# Swaps at the antibody interface with DltD

The target is protein DltD from Bacillaceae, and the binder is an antibody Fv, with residues numbered sequentially along each chain shown.

Target sequence: MIDILLEEKETYPVHYYCVAGNSNRYDLTVVFSNQFFNKSMVISIQTGKMVLMCQDDIEHESSWAGPLGIHNIDLPEIKTFFGMLLNQRQFSTQY

Starting design, heavy and light chains: VH: QVQLQESGAELVRPGASVKLSCKASGYSFTIAFINWVKQRPGQGLEWIGNIYVGNGNTNYNQKFKDKATLTVDKSSNTAYIQLSSPTSEDSAVYYCTRMEIKDSYWGQGTTLTVSA VL: DIQLTQSPALMSASPGEKVTMTCSASSSDVSLYWYQQKPRSSPKPWIYLTSNLASGVPARFSGSGSGTSYSLTISSMEAEDAATYYCQQSNDLPRTFGGGTKLELK

The two are predicted to dock like this:
Amino acid sequence: MIDILLEEKETYPVHYYCVAGNSNRYDLTVVFSNQFFNKSMVISIQTGKMVLMCQDDIEHESSWAGPLGIHNIDLPEIKTFFGMLLNQRQFSTQY
Amino acid sequence: QVQLQESGAELVRPGASVKLSCKASGYSFTIAFINWVKQRPGQGLEWIGNIYVGNGNTNYNQKFKDKATLTVDKSSNTAYIQLSSPTSEDSAVYYCTRMEIKDSYWGQGTTLTVSA
Amino acid sequence: DIQLTQSPALMSASPGEKVTMTCSASSSDVSLYWYQQKPRSSPKPWIYLTSNLASGVPARFSGSGSGTSYSLTISSMEAEDAATYYCQQSNDLPRTFGGGTKLELK
């Protein structure tokens, strides 16, 4: 018999991005959820791996570049994209 | 399905500029980089450069910077490589390729022969 | 430029033998790509990001490595595996290839 310790249900946007870096294309899916608190789930279609990221994590490349399959040549463009993306919760609150 | 169809074999005289083409089809995304790779008989593969179809931005291997010019015609989904002042060292098979992280798609190659 | 050195340049294997070839990088922590090329054909994607098999690649192939040392392994040689294998990196420009390992059926 399984014991379900927690069940939560949500409806949140899932965003699909195709982003060009300097030399490579990346297909990233971003999921927002209250279960992630101030972080977003970023999933790489290429690697099948995910990381939880907030804006503070952008400068810690070792925590996300490997799992997401981001090559060094593309880091500046991808960091700019994450800077724009991970401020979406702030931008969606326009009061 | 992505397909890359390259132009046919070329025979040129030394110094006579040549332009090779690579027509893409089966495109599912607007973002693409077309790479060009050179292979001489009995030698390995050399990356020449790439071009982003969206805005025409290029990256060149420094070895080929003064040899190769990459362009794209978005209306026909065709990429081009122009080789200036060909010599016998430029005789090779030239591949166009979309080198995606998970997959790569290669043209059939164009054989260029520069007559001595 | 990141240099990739493949070893051996040429090797032979009988059907059923385990095959291992290596690719050594001049810079640490590159994610390697492997291509298979048969005569008169374009290179075919074989392994991406060090250890992931490209579509249609038989399960007898595997890739591994970290740091500066990477390998491609065939657990049991088949006749159709005779080809030249190239490693390739895209972490830095220019993209670079190894010199190739030619695998022949003994």
């Amino acid at each position: 018999m399984i014991d379900i310790l927690l069940e939560e249900k949500e409806t949140y946007p899932v965003h699909y991005y195709c982003v060009a870096g300097n030399s490579n294309r990346y297909d990233l899916t971003v999921v927002f959820s209250n279960q992630f608190f101030n972080k977003s789930m970023v999933i790489s279609i290429q690697t099948g791996k995910m990381v939880l990221m907030c804006q503070d994590d952008i400068e810690h490349e070792s925590s996300w570049a490997g799992p997401l399959g981001i090559h060094n040549i593309d880091l500046p463009e991808i960091k700019t994209f994450f800077g724009m993306l991970l401020n979406q919760r702030q931008f969606s609150t326009q009061y | 399905q992505v397909q890359l169809q390259e132009s046919g074999a070329e025979l040129v005289r030394p110094g006579a500029s040549v332009k090779l083409s690579c027509k893409a089809s089966g495109y599912s995304f607007t973002i693409a980089f077309i790479n060009w790779v050179k292979q001489r008989p009995g030698q390995g593969l050399e990356w020449i450069g790439n071009i982003y179809v969206g805005n025409g931005n290029t990256n060149y291997n420094q070895k080929f910077k003064d040899k190769a010019t990459l362009t794209v015609d978005k209306s026909s989904n065709t990429a081009y490589i122009q080789l200036s002042s060909p010599t016998s060292e430029d005789s090779a098979v030239y591949y166009c390729t979309r080198m995606e992280i998970k997959d790569s798609y290669w043209g059939q190659g164009t054989t260029l022969t520069v007559s001595a | 430029d990141i240099q990739l050195t493949q070893s051996p340049a040429l090797m032979s294997a009988s059907p059923g033998e385990k095959v291992t070839m290596t690719c050594s990088a001049s810079s640490s922590d590159v994610s390697l790509y492997w291509y298979q090329q048969k005569p008169r054909s374009s290179p075919k994607p074989w392994i991406y990001l060090t250890s992931n098999l490209a579509s249609g690649v038989p399960a007898r192939f595997s890739g591994s490595g970290s740091g500066t040392s990477y390998s491609l392994t065939i657990s049991s040689m088949e006749a159709e595996d005779a080809a030249t294998y190239y490693c390739q990196q895209s972490n830095d420009l220019p993209r670079t290839f190894g010199g190739g390992t030619k695998l022949e059926l003994k």

The structures here are modelled, and every effect on binding is a computational call resting on how a structure prediction model scored the interface; nothing has been measured.

## Heavy-chain F33Y with light-chain R95S

The first trial tests two swaps on the starting design, which serves as the incumbent. Together, F33Y and R95S are expected to weaken binding severely. Heavy-chain F33, in CDR-H1, packs against target residues A20, N22, S23 and N24. Light-chain R95, in CDR-L3, uses its side chain to hydrogen-bond the backbone of S23 and also bonds to N24. The variant is not placed reliably, so its new contacts cannot be read. One possible reason is that tyrosine's extra hydroxyl fits poorly where a nonpolar ring was packed. The incumbent stands.

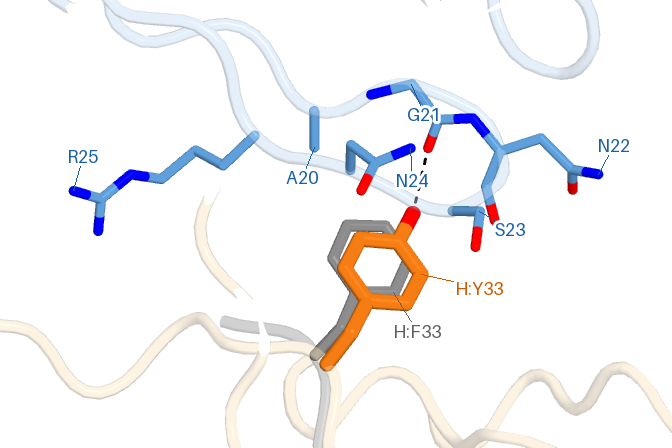
Close-up of heavy-chain F33Y, with the old side chain in gray, the new one in orange and target residues including A20, N22, S23 and N24 in blue. The close-ups each come from a single predicted structure, whose polar contacts are dashed; a bond that most other predictions lack is treated as absent in the text.

## Heavy-chain F29E with heavy-chain I101Y

The interaction between the target and the F29E/I101Y variant suffers, by prediction, though not drastically. F29, in CDR-H1, has no steady target contact before or after the swap. In CDR-H3, I101 packs on the target's N24, Y26, Q46 and H71; Y101 keeps all but N24 and gains a hydrogen bond to the backbone of G69. Elsewhere, heavy-chain N59 loses a bond to S23, while heavy-chain T30 and light-chain S90 and R95 gain contacts. These changes do not explain the result. Perhaps a charge in place of F29's nonpolar ring unsettles the loop. The incumbent is unchanged.

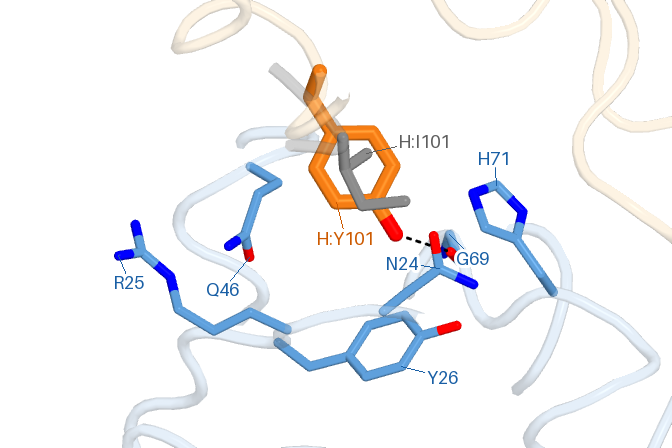
Close-up of heavy-chain I101Y, with target residues including Y26, Q46, G69 and H71.

## Light-chain N91I with light-chain R95E

For light-chain N91I and R95E against the target, the predicted effect is strongly unfavorable. Both positions lie in CDR-L3. N91 pairs backbone to backbone with the target's I73, while R95 bonds to S23 and N24 as before. The model gives no dependable position for either replacement. Isoleucine may be too bulky and nonpolar for the place asparagine occupies, but the trial cannot separate that from the reversal of charge at position 95. Neither swap is carried forward.

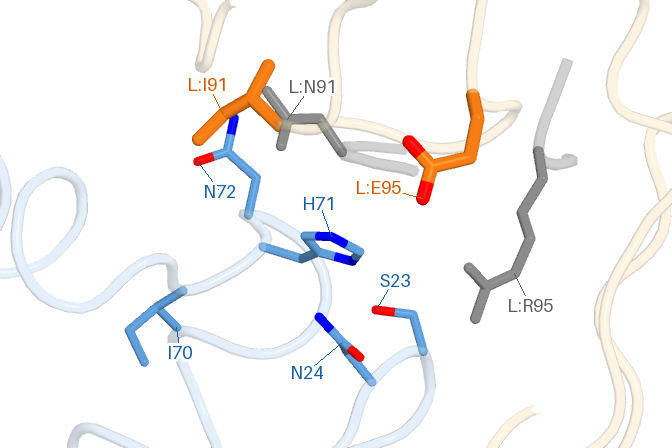
Close-up of light-chain N91I and R95E, with target residues including S23, N24, H71 and N72.

## Heavy-chain E100V with heavy-chain I101V

E100V and I101V, neighbors in CDR-H3, are expected to weaken binding by a large margin. In the incumbent, E100 forms a salt bridge with the target's R25, and I101 packs on N24, Y26, Q46 and H71. The variant's own contacts are too uncertain to describe. The likelier liability is at position 100, since valine carries no charge to pair with R25, although the two swaps are not tested apart here. The incumbent remains in place.

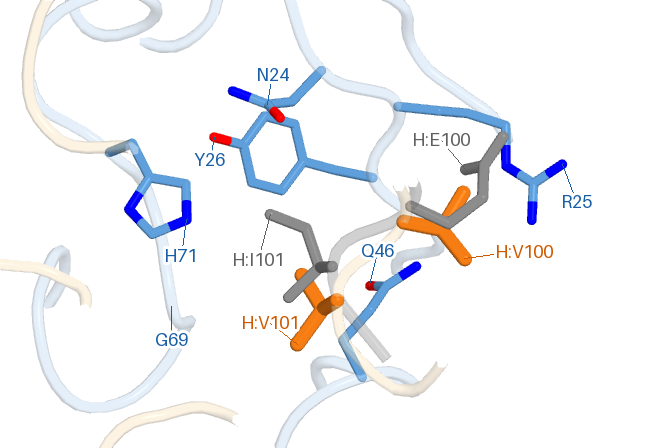
Close-up of heavy-chain E100V and I101V, the variant laid onto the earlier design's pose, with target residues including R25, Y26, Q46 and H71.

## Light-chain Y33H with light-chain N91Y

The interaction between the target and the Y33H/N91Y variant suffers heavily in the prediction. Light-chain Y33, in CDR-L1, both packs on the target's H71 and hydrogen-bonds to it; N91 supplies the backbone pairing with I73. No trustworthy arrangement emerges for the new side chains. Histidine's smaller ring may cover H71 less well than tyrosine's, while the larger residue at position 91 could contribute just as much to the loss. The incumbent keeps both original residues.

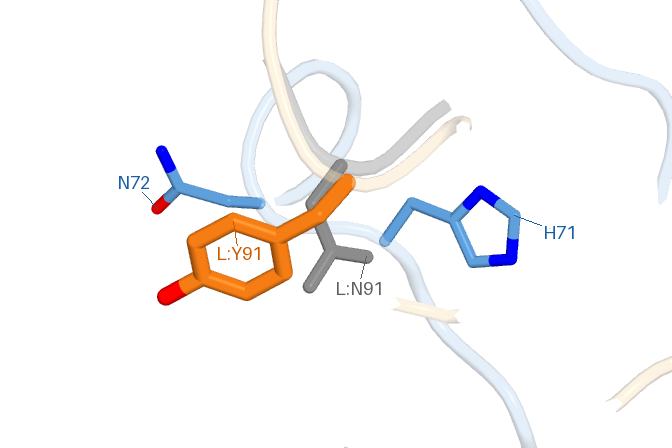
Close-up of light-chain N91Y, with target residues H71 and N72.

## Heavy-chain E100Y with light-chain S31Y

Heavy-chain E100Y with light-chain S31Y, against the target: very unfavorable, as predicted. E100 is the CDR-H3 partner of R25 in the salt bridge, and S31, in CDR-L1, is a small residue packed on H71. The replacements cannot be positioned with confidence. Tyrosine is uncharged and cannot restore the salt bridge, which may account for part of the loss; the share owed to added bulk at position 31 is unknown. Both swaps are dropped.

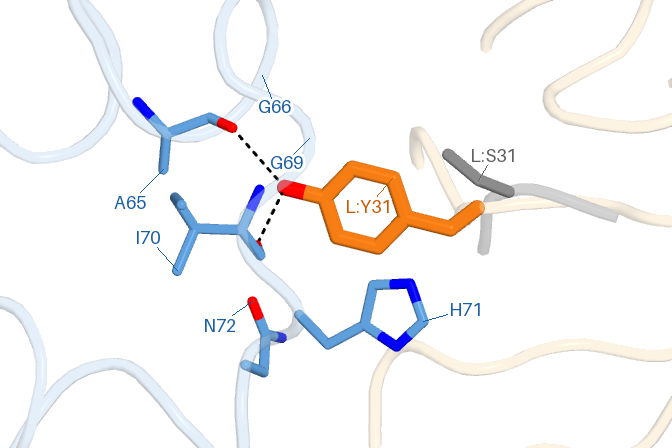
Close-up of light-chain S31Y, with target residues including G69, I70, H71 and N72.

## Heavy-chain R98Y with heavy-chain I101V

R98Y and I101V, both in CDR-H3, are expected to leave binding about as it is. R98 sits close to the target's R25, positive charge near positive charge; Y98 hydrogen-bonds to R25 instead. V101 still packs on Y26 and Q46 but loses N24 and H71. The backbone of heavy-chain T30 also gains a hydrogen bond to R25. Relief of the like-charge contact may offset the thinner packing from the smaller valine. With no predicted gain, the incumbent is retained.

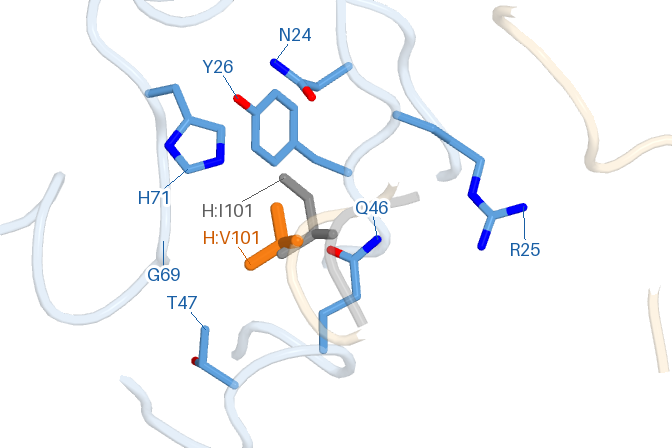
Close-up of heavy-chain I101V, with target residues including N24, Y26, Q46 and H71.

## Light-chain Y33I with light-chain L49Y

The interaction between the target and the Y33I/L49Y variant is predicted to suffer greatly. Y33 is the CDR-L1 residue that packs on and hydrogen-bonds to H71, whereas L49, in CDR-L2, only grazes T47 and H71. The modelled variant is too uncertain to show what replaces these contacts. Isoleucine's side chain has no group that can hydrogen-bond to H71, a plausible cost, though L49Y may add its own. The incumbent is not altered.

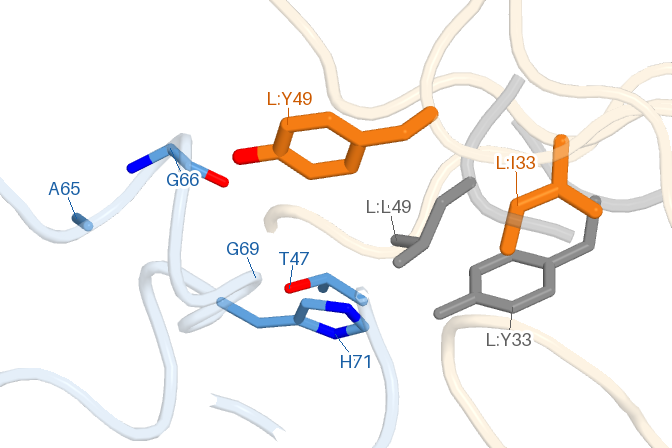
Close-up of light-chain L49Y and Y33I, with target residues including T47, G69 and H71.

## Heavy-chain F33Y with heavy-chain I101L

Heavy-chain F33Y returns, now with I101L, and the predicted effect on the target is again strongly unfavorable. F33 packs on A20, N22, S23 and N24 from CDR-H1; I101 packs on N24, Y26, Q46 and H71 from CDR-H3. Neither new side chain is reliably placed. The added hydroxyl at position 33 remains a reasonable suspect, but leucine's different shape at position 101 could also matter. The incumbent still holds.

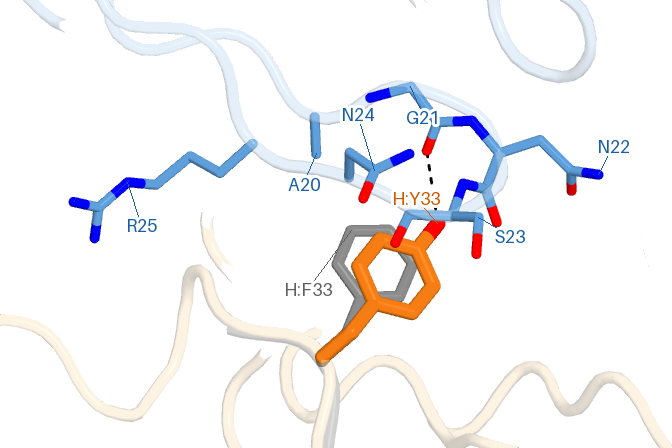
Close-up of heavy-chain F33Y, with target residues including A20, N22, S23 and N24.

## Heavy-chain K102E with light-chain S31A

K102E and S31A are expected to improve binding. In CDR-H3, K102 makes only slight contact with the target's Q46; E102 packs on Q46 and hydrogen-bonds to it, despite lying near the like-charged D27. In CDR-L1, A31 packs on H71 just as S31 did. The firmer hold on Q46 may explain the gain, though S31A is not tested alone. Both swaps are carried forward, and the incumbent now has E102 and A31.

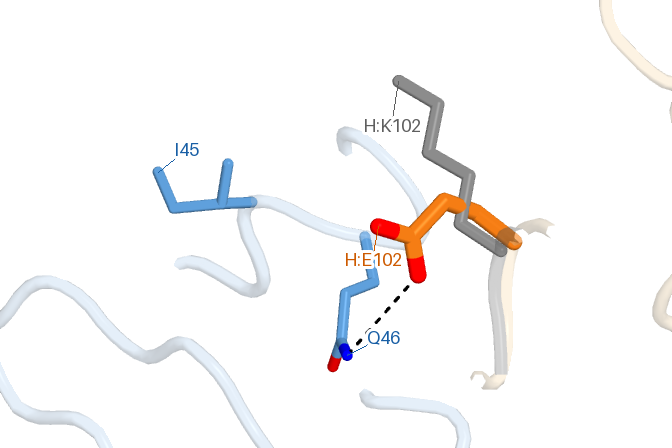
Close-up of heavy-chain K102E, with target residues I45 and Q46.

## Light-chain A31H with light-chain R95L

The interaction between the target and the A31H/R95L variant suffers badly, by prediction. A31 packs on H71 from CDR-L1, and R95 still bonds to the backbone of S23 and to N24 from CDR-L3. The variant's contacts cannot be read with confidence. Histidine is much larger than alanine and may crowd H71, but leucine's loss of polarity at position 95 is an equally open explanation. The incumbent keeps A31 and R95.

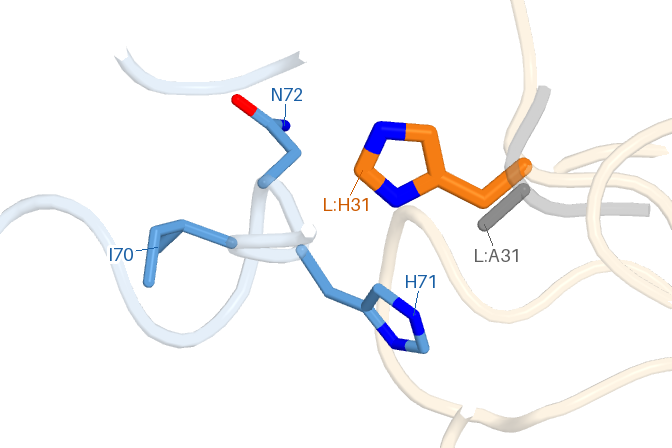
Close-up of light-chain A31H, with target residues I70, H71 and N72.

## Heavy-chain Y27F with light-chain R95Q

Heavy-chain Y27F with light-chain R95Q, against the target: favorable, as predicted. Position 27, in CDR-H1, has no steady target contact with either residue. Q95 gives up R95's bonds to S23 and N24 and makes no steady contact of its own. Nearby in CDR-L3, however, S90 gains hydrogen bonds to H71 through both its backbone and its side chain. These may compensate for what is lost at position 95, though which swap prompts them is unclear. Both join the incumbent.

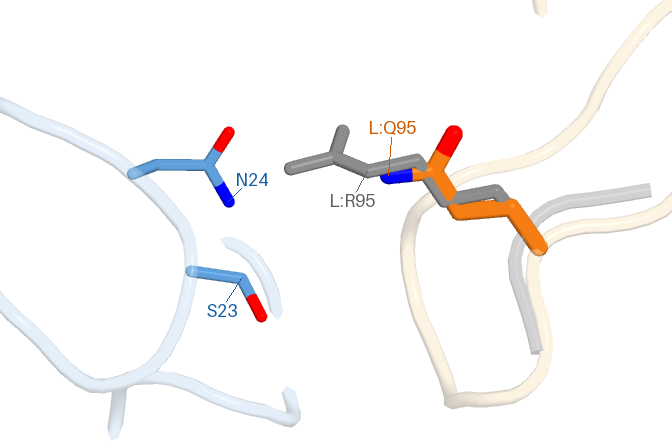
Close-up of light-chain R95Q, with target residues S23 and N24.

## Heavy-chain E102L with light-chain N91S

E102L and N91S are expected to weaken binding markedly. L102 packs on Q46 and T47 but loses E102's hydrogen bond to Q46. In the incumbent, N91 pairs through its backbone with N72 and I73, and its side chain packs on N72 and bonds to that residue's backbone. S91 retains the packing and the I73 pairing but loses both kinds of bond to N72. The lost polar contacts offer a likely reason, without showing which swap costs more. The incumbent is kept.

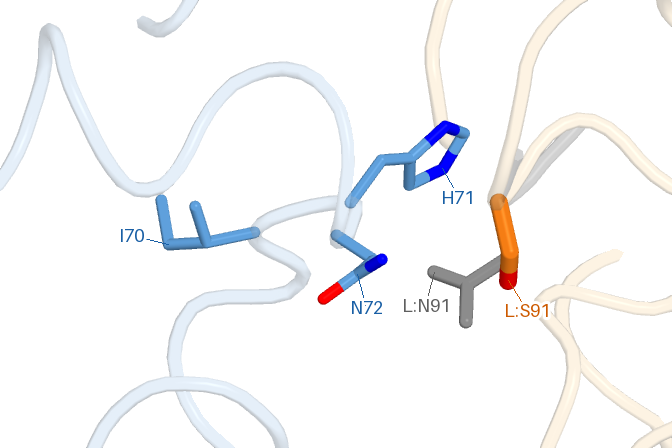
Close-up of light-chain N91S, with target residues I70, H71 and N72.

## Heavy-chain E100S with light-chain D92R

The interaction between the target and the E100S/D92R variant suffers strongly in the prediction. E100 holds R25 by a salt bridge, while light-chain D92, in CDR-L3, makes only marginal contact with N72. Neither replacement settles into a dependable position. Serine is polar but uncharged, so it cannot renew the salt bridge; the charge reversal at position 92 may also contribute. The incumbent is untouched.

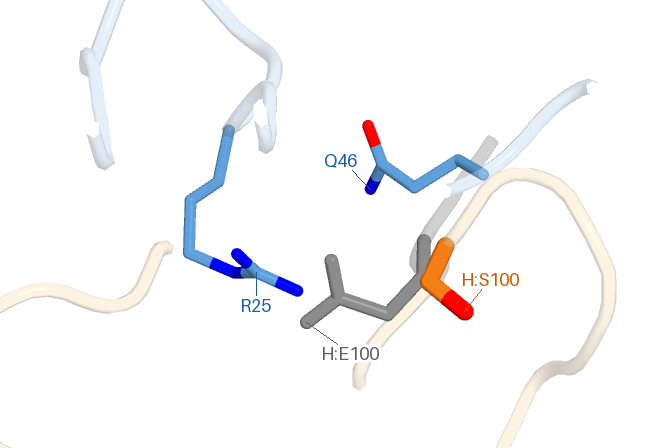
Close-up of heavy-chain E100S, the variant laid onto the earlier design's pose, with target residues R25 and Q46.

## Heavy-chain E102Y with light-chain A31G

For heavy-chain E102Y and light-chain A31G against the target, the predicted effect is strongly unfavorable. Y102 still packs on Q46 but loses the hydrogen bond that E102 makes. G31 has no steady target contact, whereas A31 packs on H71. Glycine has no side chain with which to replace that packing, a possible reason for part of the loss. Neither swap is adopted.

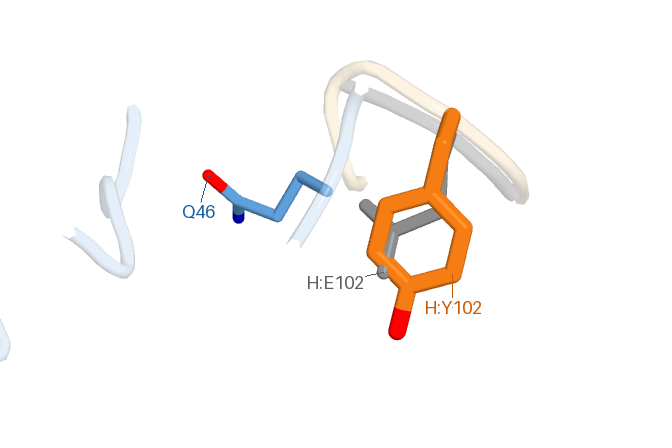
Close-up of heavy-chain E102Y, with target residue Q46.

## The best design

The overall best is the Y27F/R95Q variant, which also carries K102E and S31A. It is predicted to bind far better than the starting design, with moderate confidence in its modelled interface.

Best design, heavy and light chains: VH: QVQLQESGAELVRPGASVKLSCKASGFSFTIAFINWVKQRPGQGLEWIGNIYVGNGNTNYNQKFKDKATLTVDKSSNTAYIQLSSPTSEDSAVYYCTRMEIEDSYWGQGTTLTVSA VL: DIQLTQSPALMSASPGEKVTMTCSASSSDVALYWYQQKPRSSPKPWIYLTSNLASGVPARFSGSGSGTSYSLTISSMEAEDAATYYCQQSNDLPQTFGGGTKLELK

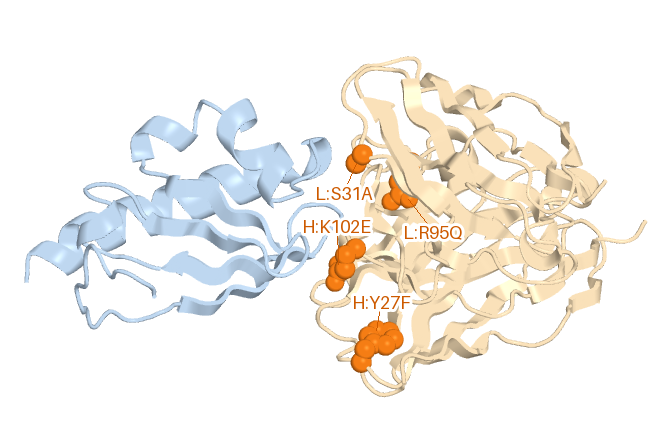
The whole final complex, with the target in pale blue, the binder in pale orange and the side chains that differ from the start as orange spheres.

## What this target wants from a binder

The predictions favor a negative charge at heavy-chain 100, facing the target's R25: valine, tyrosine and serine all fare far worse there, though always beside a second swap. They also favor keeping phenylalanine at heavy-chain 33, against A20 and N22 to N24, since tyrosine fails in both pairings. Heavy-chain 101 calls for a nonpolar side chain; valine is tolerated alongside R98Y, while the losses with tyrosine and leucine remain confounded. At heavy-chain 102, glutamate suits Q46 better than leucine or tyrosine appears to, because it combines packing with a hydrogen bond.

On the light chain, tyrosine at 33 and a small residue at 31 suit H71. Alanine at 31 appears in the best design, whereas tyrosine, histidine and glycine all belong to losing pairs. Asparagine at 91 is best left alone, given the losses with isoleucine, tyrosine and serine. At 95, glutamine is acceptable beside Y27F, while serine, glutamate and leucine occur only in failures. What to avoid, then, is losing the charge opposite R25, adding bulk beside H71, or giving up the polar contacts with Q46 and N72. Because every trial pairs two swaps, these remain predicted preferences, not isolated effects.